Interface edits in a nanobody designed against an MGMT family protein

The target is an MGMT family protein from Bacillota.

Target sequence: MEPKNPSEPSFAQRVEEALLQVPPGRVVTYGGLALLAGRPRAARAVGMLMARNPYGELLPCHRVVSASGELSSRSFRQEQARRLRAEGVEVVDFHVDLSRYGWDGRSRS

Starting nanobody, numbered sequentially along the chain: QVQLVETGGGLVQPGGSLRLSCTASGFTFSLFSMTWYRQAPGKQRELVAVIGRGGDRRNYTDSVRGRFTISRDNTKNMVYLQMNSLKPEDTAVYYCNVLSDDSWGQGTQVTVSS

Structure prediction before any mutation:
Amino acid sequence: MEPKNPSEPSFAQRVEEALLQVPPGRVVTYGGLALLAGRPRAARAVGMLMARNPYGELLPCHRVVSASGELSSRSFRQEQARRLRAEGVEVVDFHVDLSRYGWDGRSRS
Amino acid sequence: QVQLVETGGGLVQPGGSLRLSCTASGFTFSLFSMTWYRQAPGKQRELVAVIGRGGDRRNYTDSVRGRFTISRDNTKNMVYLQMNSLKPEDTAVYYCNVLSDDSWGQGTQVTVSS
Repeated sequence: MEPKNPSEPSFAQRVEEALLQVPPGRVVTYGGLALLAGRPRAARAVGMLMARNPYGELLPCHRVVSASGELSSRSFRQEQARRLRAEGVEVVDFHVDLSRYGWDGRSRS
Repeated sequence: QVQLVETGGGLVQPGGSLRLSCTASGFTFSLFSMTWYRQAPGKQRELVAVIGRGGDRRNYTDSVRGRFTISRDNTKNMVYLQMNSLKPEDTAVYYCNVLSDDSWGQGTQVTVSS
């Protein structure tokens, strides 16, 4: 049961906050979001939250990729690639080099 | 419990400006992303803007980008929405909230005269 919001964010809210913080030009994995949200083994739960996409255009879901750097939504891979490329991310065969573009949860500015 | 009080709405001419304020209590404000939503008559409540807990990350729907600015003051538990270049389609009741939360204030009415 997700805790109500009297004093601490729920897991879902922590995932949403972490996702909001991913800067343009960087990507994060489902497992990376789970780690940042405080449940490092919960990558599947993050994937389920992202699949519902309750965030619309306000959260940068396009910056989330698989553990190998593969674009995560096969039905939306073209649009995801376009948005990432517009932010300066190199996308080759629907794959992003995590060593170059992976974000570790720390601000670079 | 979460309490949210929205103020600053009013009647304004197209092209005008308003600044909305939201006072938040009942939770540790600085740990949460905050949002503004709006609801026009007969329509579903829609997300308008979001701001991260530190205030550095902000995002907006395309319909308001470039015209609206969300900000926050964690020392006062306040979130703001500066609305410029207002259009009739911005007419709605505006609500602040914690992202993905069910608790709602009364909202503040913004009316942009046709």

None of these binders has been made or tested, and all structures and binding effects are computed.

In the Phe32Val+Asn59Ile variant, the binder's predicted hold on the target is weaker, and the starting design remains the parent sequence. Phe32 in CDR1 originally rests against target Ser7, Glu8, Pro9 and Gln13, while Asn59 in CDR2 hydrogen-bonds to the backbone of target Glu57 and Leu58. The variant cannot be placed reliably, so its contacts are unknown. Either the smaller side chain at 32 or the missing amide at 59 could be responsible.

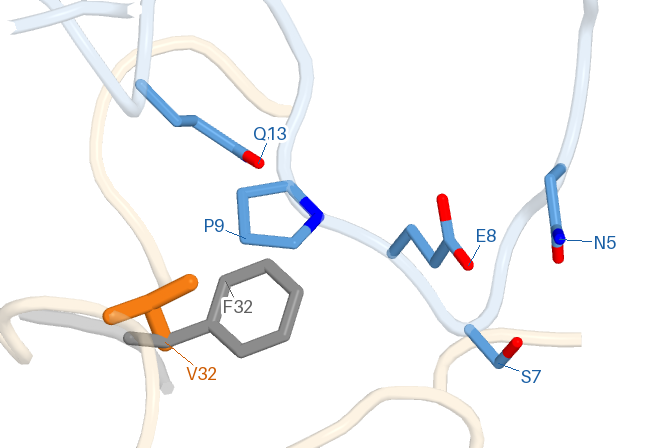
Phe32Val near target Ser7, Glu8, Pro9 and Gln13, with the old side chain in gray, the new one in orange and target residues in blue. Throughout, dashed lines are the polar contacts of just the one model drawn; the text goes by what most predictions agree on, which may be fewer bonds.

With Arg57Val, the binder is predicted to bind the target more tightly. This CDR2 arginine lies along target Leu20, Gln21 and Pro23 and hydrogen-bonds to the Gln21 backbone. Valine keeps only the packing against Leu20 and Gln21, which suggests that a compact nonpolar group suits this end of the target helix better than a long, flexible, charged one. The variant becomes the parent sequence.

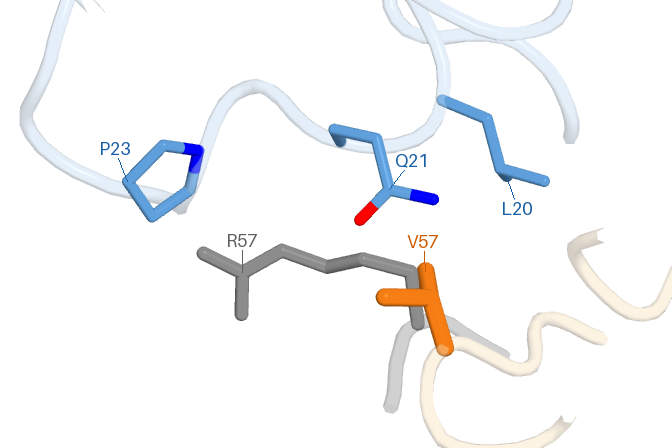
Arg57Val beside target Leu20, Gln21 and Pro23.

In this binder, Val50Asn sharply reduces predicted binding and is discarded. Val50 in CDR2 sits against target Leu20 and Leu58, whereas the asparagine variant has no dependable modelled position on the target. Leucine side chains offer an amide no hydrogen-bond partners, so burying one here is probably costly.

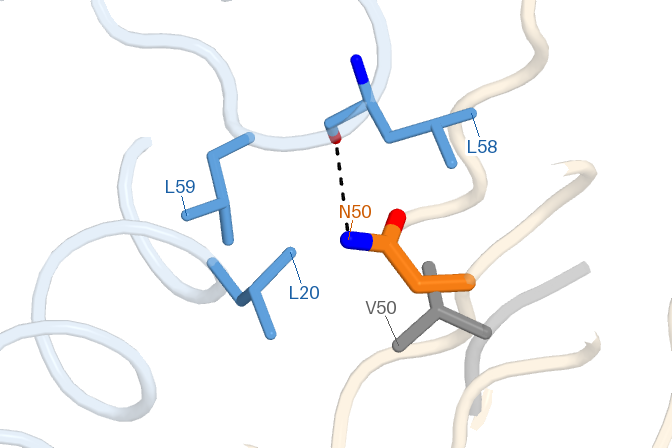
Val50Asn among target Leu20, Leu58 and Leu59.

In the Asn59Trp variant, the binder's modelled hold is much weaker, and the parent sequence stands. Tryptophan lies against target Glu57 and Leu58 and still bonds to the Glu57 backbone, but asparagine's bond to the Leu58 backbone disappears. Binder Val50 and Thr61 also lose touch with Leu58. The indole ring seems to disturb the fit around that leucine without offering enough in return.

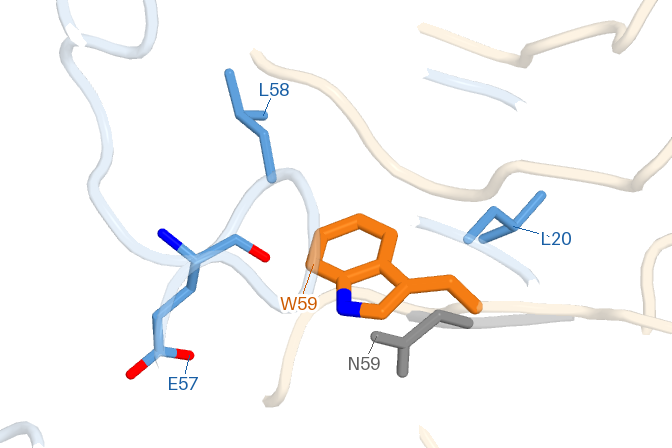
Asn59Trp with target Leu20, Glu57 and Leu58.

With Ser100Val, the binder is expected to bind less tightly, so the edit is dropped. Ser100 in CDR3 hydrogen-bonds to target Glu16 and Tyr55, also engaging Tyr55 through its own backbone. Valine merely leans on Tyr55. Having no hydroxyl, it likely leaves the Glu16 carboxylate short of a partner.

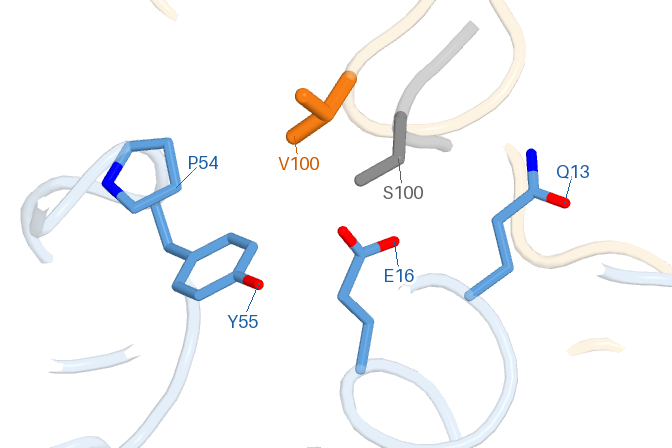
Ser100Val near target Gln13, Glu16, Pro54 and Tyr55.

In this binder, Asn59Asp lowers computed binding and is not kept. Aspartate touches target Leu58 but makes neither of asparagine's hydrogen bonds to the Glu57 and Leu58 backbone. The two side chains are similar in shape, so the likely cause is chemical: a carboxylate cannot donate to backbone carbonyls, and it brings negative charge toward target Glu57.

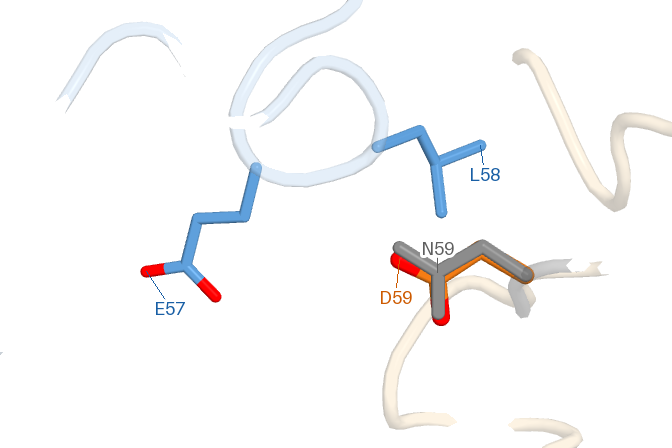
Asn59Asp beside target Glu57 and Leu58.

In the Gly52Ser+Asp56Asn variant, the binder's predicted hold is stronger, and both CDR2 edits enter the parent sequence. Serine at 52, like the glycine before it, only grazes target Glu17, Leu20 and Gln21. Asp56 has no persistent contact, but Asn56 hydrogen-bonds to target Gln21. That bond and the removal of a negative charge are plausible contributors, although the two edits cannot be separated.

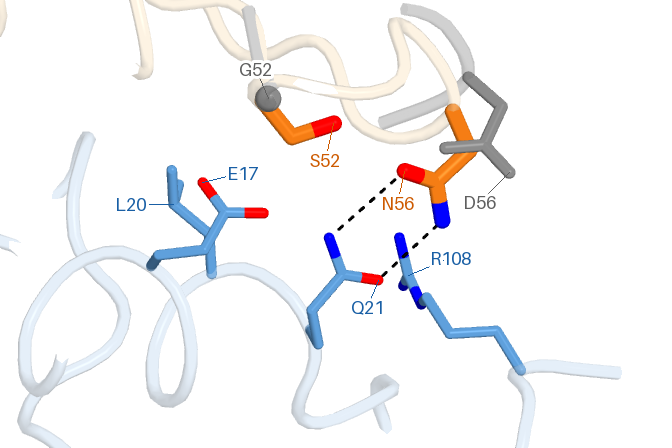
Gly52Ser+Asp56Asn with target Glu17, Leu20, Gln21 and Arg108.

With Ser52His+Asp101Trp, the binder is predicted to bind far less tightly, and neither edit is retained. His52 presses against target Glu17 and Gln21 and hydrogen-bonds to Gln21. In CDR3, Trp101 reaches target Glu2 and Pro6, where aspartate only brushed Lys4 and Gln13. Binder Thr61 and Ser103 gain contacts with target Glu57 and Glu2, respectively. However, the bonds from the binder's Arg53 backbone to target Glu17 and from Asn56 to target Gln21 both vanish. Histidine may crowd CDR2 against the helix, though the tryptophan could also contribute.

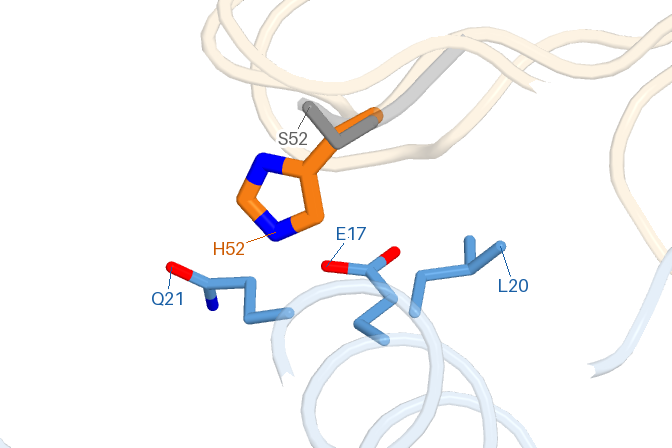
Ser52His against target Glu17, Leu20 and Gln21.

In this binder, Asp101Gly boosts predicted binding and joins the parent sequence. Glycine retains only a faint contact with target Gln13, and the main changes occur elsewhere. Binder Leu99 gains packing on target Leu59, and Asp102 forms a salt bridge with target Lys4, while binder Leu47 and Ser100 lose their contacts with target Tyr55. Glycine may let CDR3 settle more comfortably, or shedding a charge may help near this glutamate-rich surface.

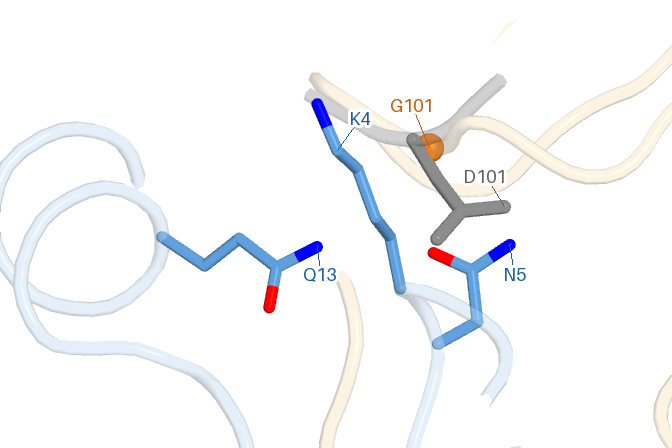
Asp101Gly near target Lys4, Asn5 and Gln13.

In the Val57Thr+Leu99Phe variant, the binder's computed hold is weaker, leaving the parent sequence as it is. Thr57 meets target Leu20 as valine does. Phe99 in CDR3 keeps leucine's backbone bond to target Gln13 and its packing on Glu16 and Leu59, and adds Tyr55. Binder Leu47 and Ser100 regain Tyr55, but the bonds from Asn56 to target Gln21 and from Ser100 to target Glu16 are lost. Those losses may outweigh the gains, and either edit could be the cause.

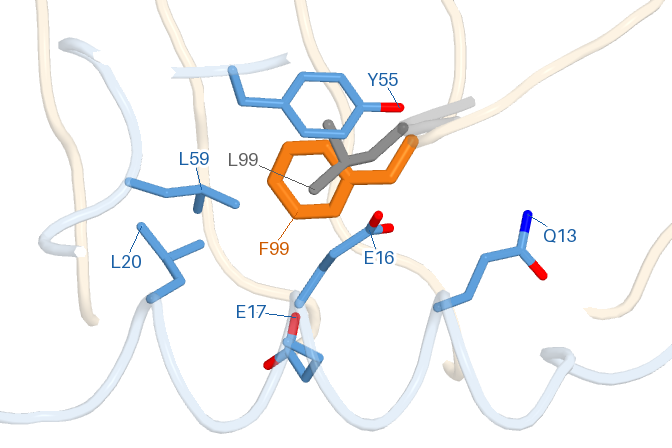
Leu99Phe with target Gln13, Glu16, Tyr55 and Leu59.

With Leu99Ile, the binder is expected to bind less tightly, and leucine stays. Isoleucine preserves the backbone bond to target Gln13 and the packing on Glu16 and Leu59, and also rests on Gln13. The salt bridge from binder Asp102 to target Lys4 disappears. These changes do not clearly explain the decline; branching closer to the backbone may simply fit less well.

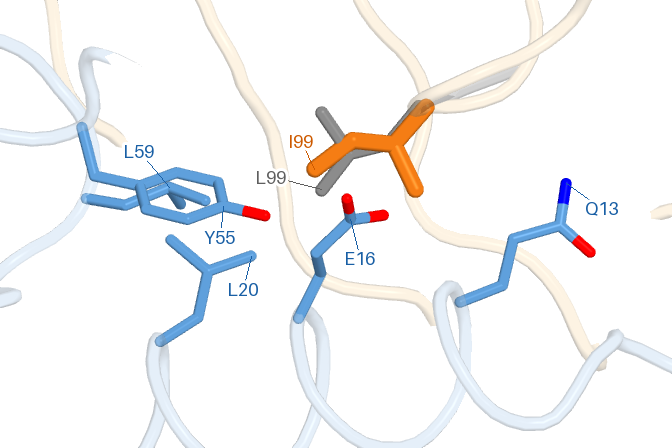
Leu99Ile with target Gln13, Glu16, Tyr55 and Leu59.

In this binder, Arg53Ser does not appreciably alter predicted binding and is not adopted. The CDR2 backbone at 53 bonds to target Glu17 with either residue, and a serine hydrogen bond replaces arginine's packing on that glutamate. Binder Thr28 gains a backbone bond to target Ser7, while Asp102 loses its salt bridge to target Lys4. The backbone at 53 seems to matter more than the positive charge.

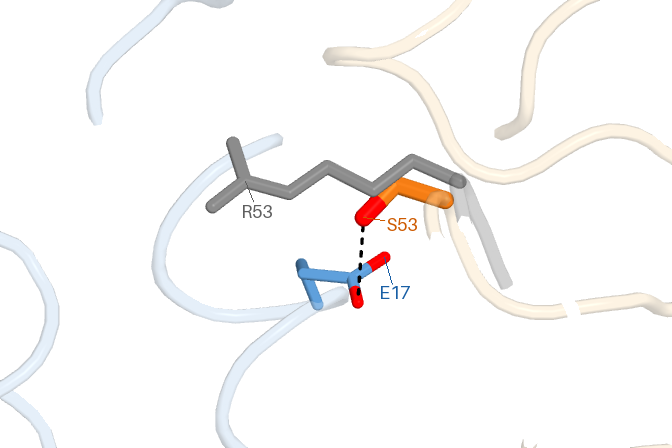
Arg53Ser beside target Glu17.

In the Asp102Asn variant, the binder's modelled hold is essentially unchanged, and the parent sequence remains. Asp102 in CDR3 lies against target Lys4 and forms the salt bridge, whereas asparagine makes no lasting contact. This ion pair near the target's N-terminus therefore appears to contribute little.

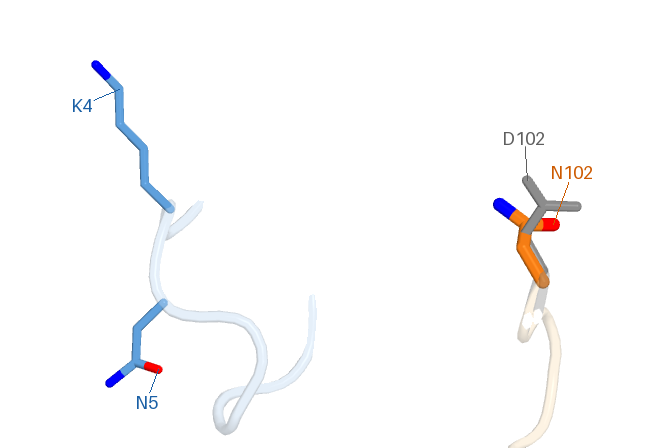
Asp102Asn near target Lys4 and Asn5.

With Ser33Ala+Asp102Asn, the binder is predicted to bind more tightly, and the pair passes into the parent sequence. Asn102 again gives up target Lys4. Because that edit is neutral alone, the gain points to Ser33Ala in CDR1. Serine hydrogen-bonds to target Glu17, while alanine only skims Glu17 and Leu20, so the contacts do not account for the improvement. A methyl group may be easier to bury beside Leu20 than a hydroxyl.

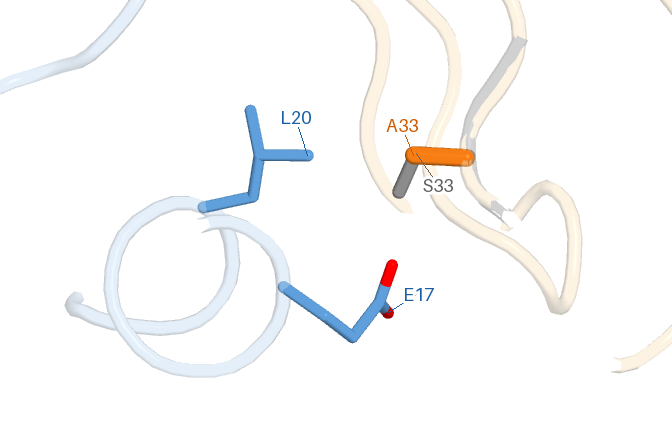
Ser33Ala near target Glu17 and Leu20.

In this binder, Leu31Phe leaves computed binding about the same and is set aside. Both side chains at this CDR1 position rest on target Pro9, and binder Asn102 picks up a contact with target Glu2. Leucine apparently covers the proline well enough that an aromatic ring adds little.

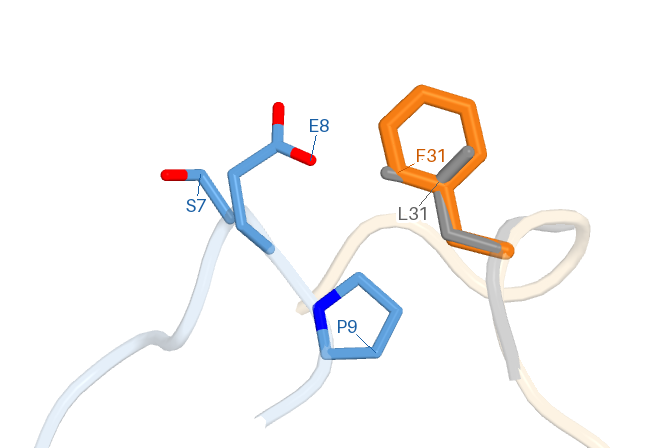
Leu31Phe beside target Ser7, Glu8 and Pro9.

In the Arg53Ser variant of the current parent sequence, which now carries Ala33 and Asn102, the predicted hold is again about unchanged. The backbone bond to target Glu17 persists, and serine once more trades packing for a hydrogen bond to that residue. The exchange seems even in both backgrounds, and arginine is retained.

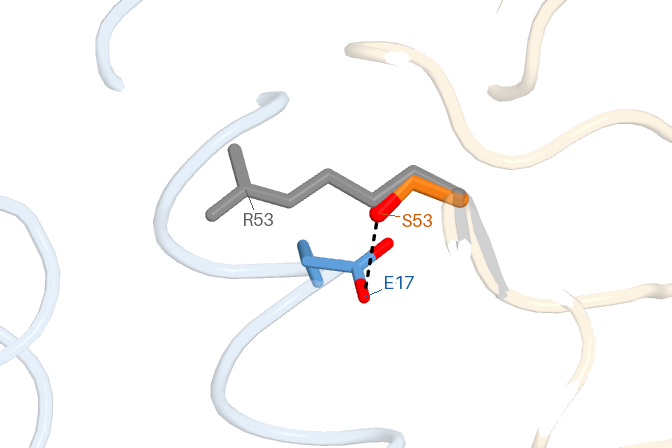
Arg53Ser in the updated parent sequence, beside target Glu17.

With Phe27Ile+Val98Ile, the binder is expected to bind about as tightly, and neither edit is carried forward. In CDR1, Phe27 touches target Pro6, whereas Ile27 touches Ser7 and binder Thr28 gains a backbone bond to that serine. Position 98 in CDR3 remains only marginally in contact with target Gln13. The target's N-terminal loop seems to accept either arrangement.

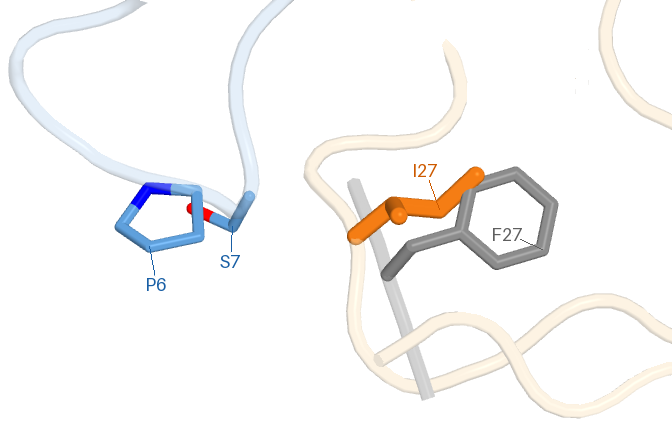
Phe27Ile with target Pro6 and Ser7.

In this binder, Asn59Tyr has little effect on predicted binding, so asparagine stays. Tyrosine abandons the bonds to the backbone of target Glu57 and Leu58. It instead bonds to the Leu20 backbone and Arg63 and lies against Leu20, Leu58 and Pro60. Binder Val50 and Leu99 lose target Leu59, and Thr61 loses target Leu58. Unlike tryptophan or aspartate, tyrosine appears to find enough new polar partners to offset its losses.

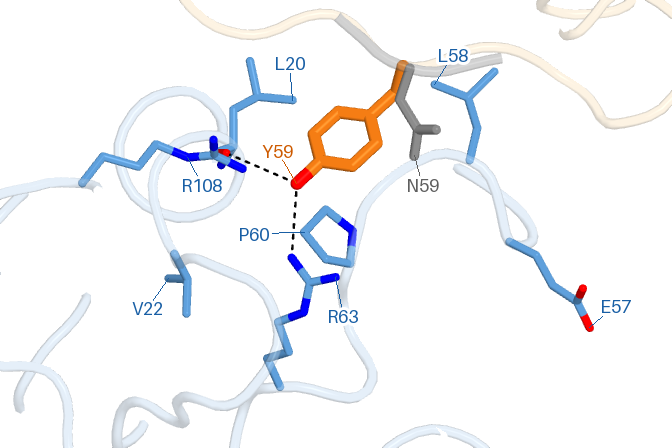
Asn59Tyr among target Leu20, Glu57, Leu58, Pro60 and Arg63.

In the Phe27Leu+Asn102Phe variant, the binder's computed hold is about the same, and the parent sequence is kept. Like isoleucine, Leu27 shifts from target Pro6 to Ser7, with binder Thr28 bonding to the Ser7 backbone. Phe102 reaches target Pro3, where asparagine had no stable partner, but binder Val50 loses target Leu59. Extra contact with the target's N-terminus again brings no evident net benefit.

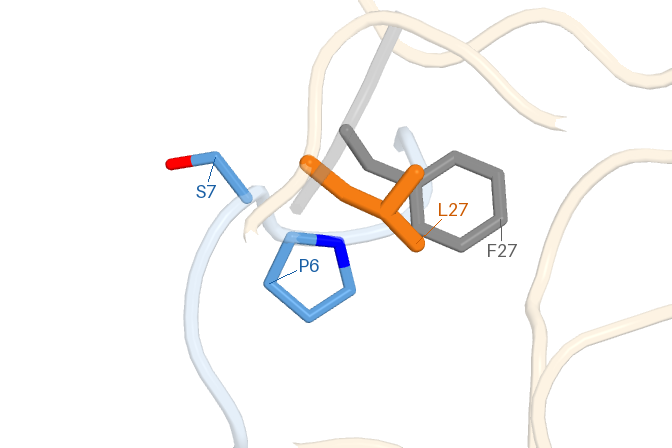
Phe27Leu with target Pro6 and Ser7.

The best design overall carries Ser33Ala+Gly52Ser+Asp56Asn+Arg57Val+Asp101Gly+Asp102Asn. It is predicted to bind far better than the starting nanobody, and its interface is modelled with confidence.

Final sequence: QVQLVETGGGLVQPGGSLRLSCTASGFTFSLFAMTWYRQAPGKQRELVAVISRGGNVRNYTDSVRGRFTISRDNTKNMVYLQMNSLKPEDTAVYYCNVLSGNSWGQGTQVTVSS

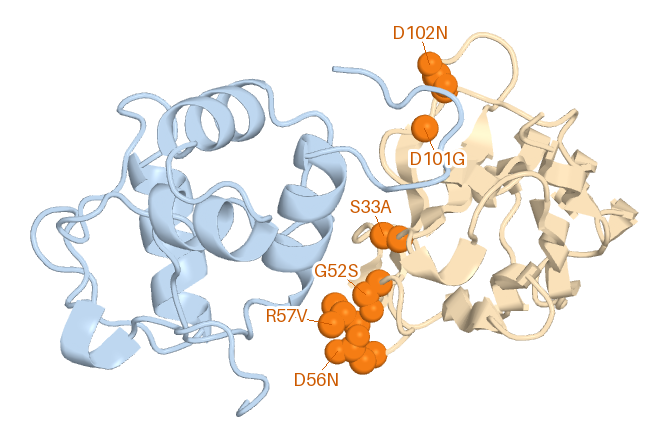
The final complex, with the target in pale blue, the binder in pale orange and side chains that differ from the start as orange spheres.

The predictions favor a binder that covers target Leu20, Leu58 and Leu59 with modest nonpolar side chains. Binder Val50 is central, supported by Val57, Leu99 and the framework residues Leu47 and Thr61, and leucine is preferred to isoleucine at 99. Around this patch, the models favor neutral hydrogen-bond donors: Asn59 for the backbone of target Glu57 and Leu58, Ser100 for target Glu16 and, less certainly, Asn56 for target Gln21. Tyrosine is a workable alternative at 59. The binder backbone at 53 and 99 engages target Glu17 and Gln13, and small residues suit 33, 101 and probably 52. Binder Phe27, Leu31 and Phe32 cover the target's N-terminal loop, with some latitude at 27 and 31, while 53 and 102 also tolerate change.

The predictions disfavor a polar amide at binder position 50, aspartate or tryptophan at 59, valine at 100 and bulky rings at 52 and 101 together. Additional contacts tend not to pay when they displace the packing on the target's leucines or the hydrogen bonds along its Gln13 to Gln21 helix.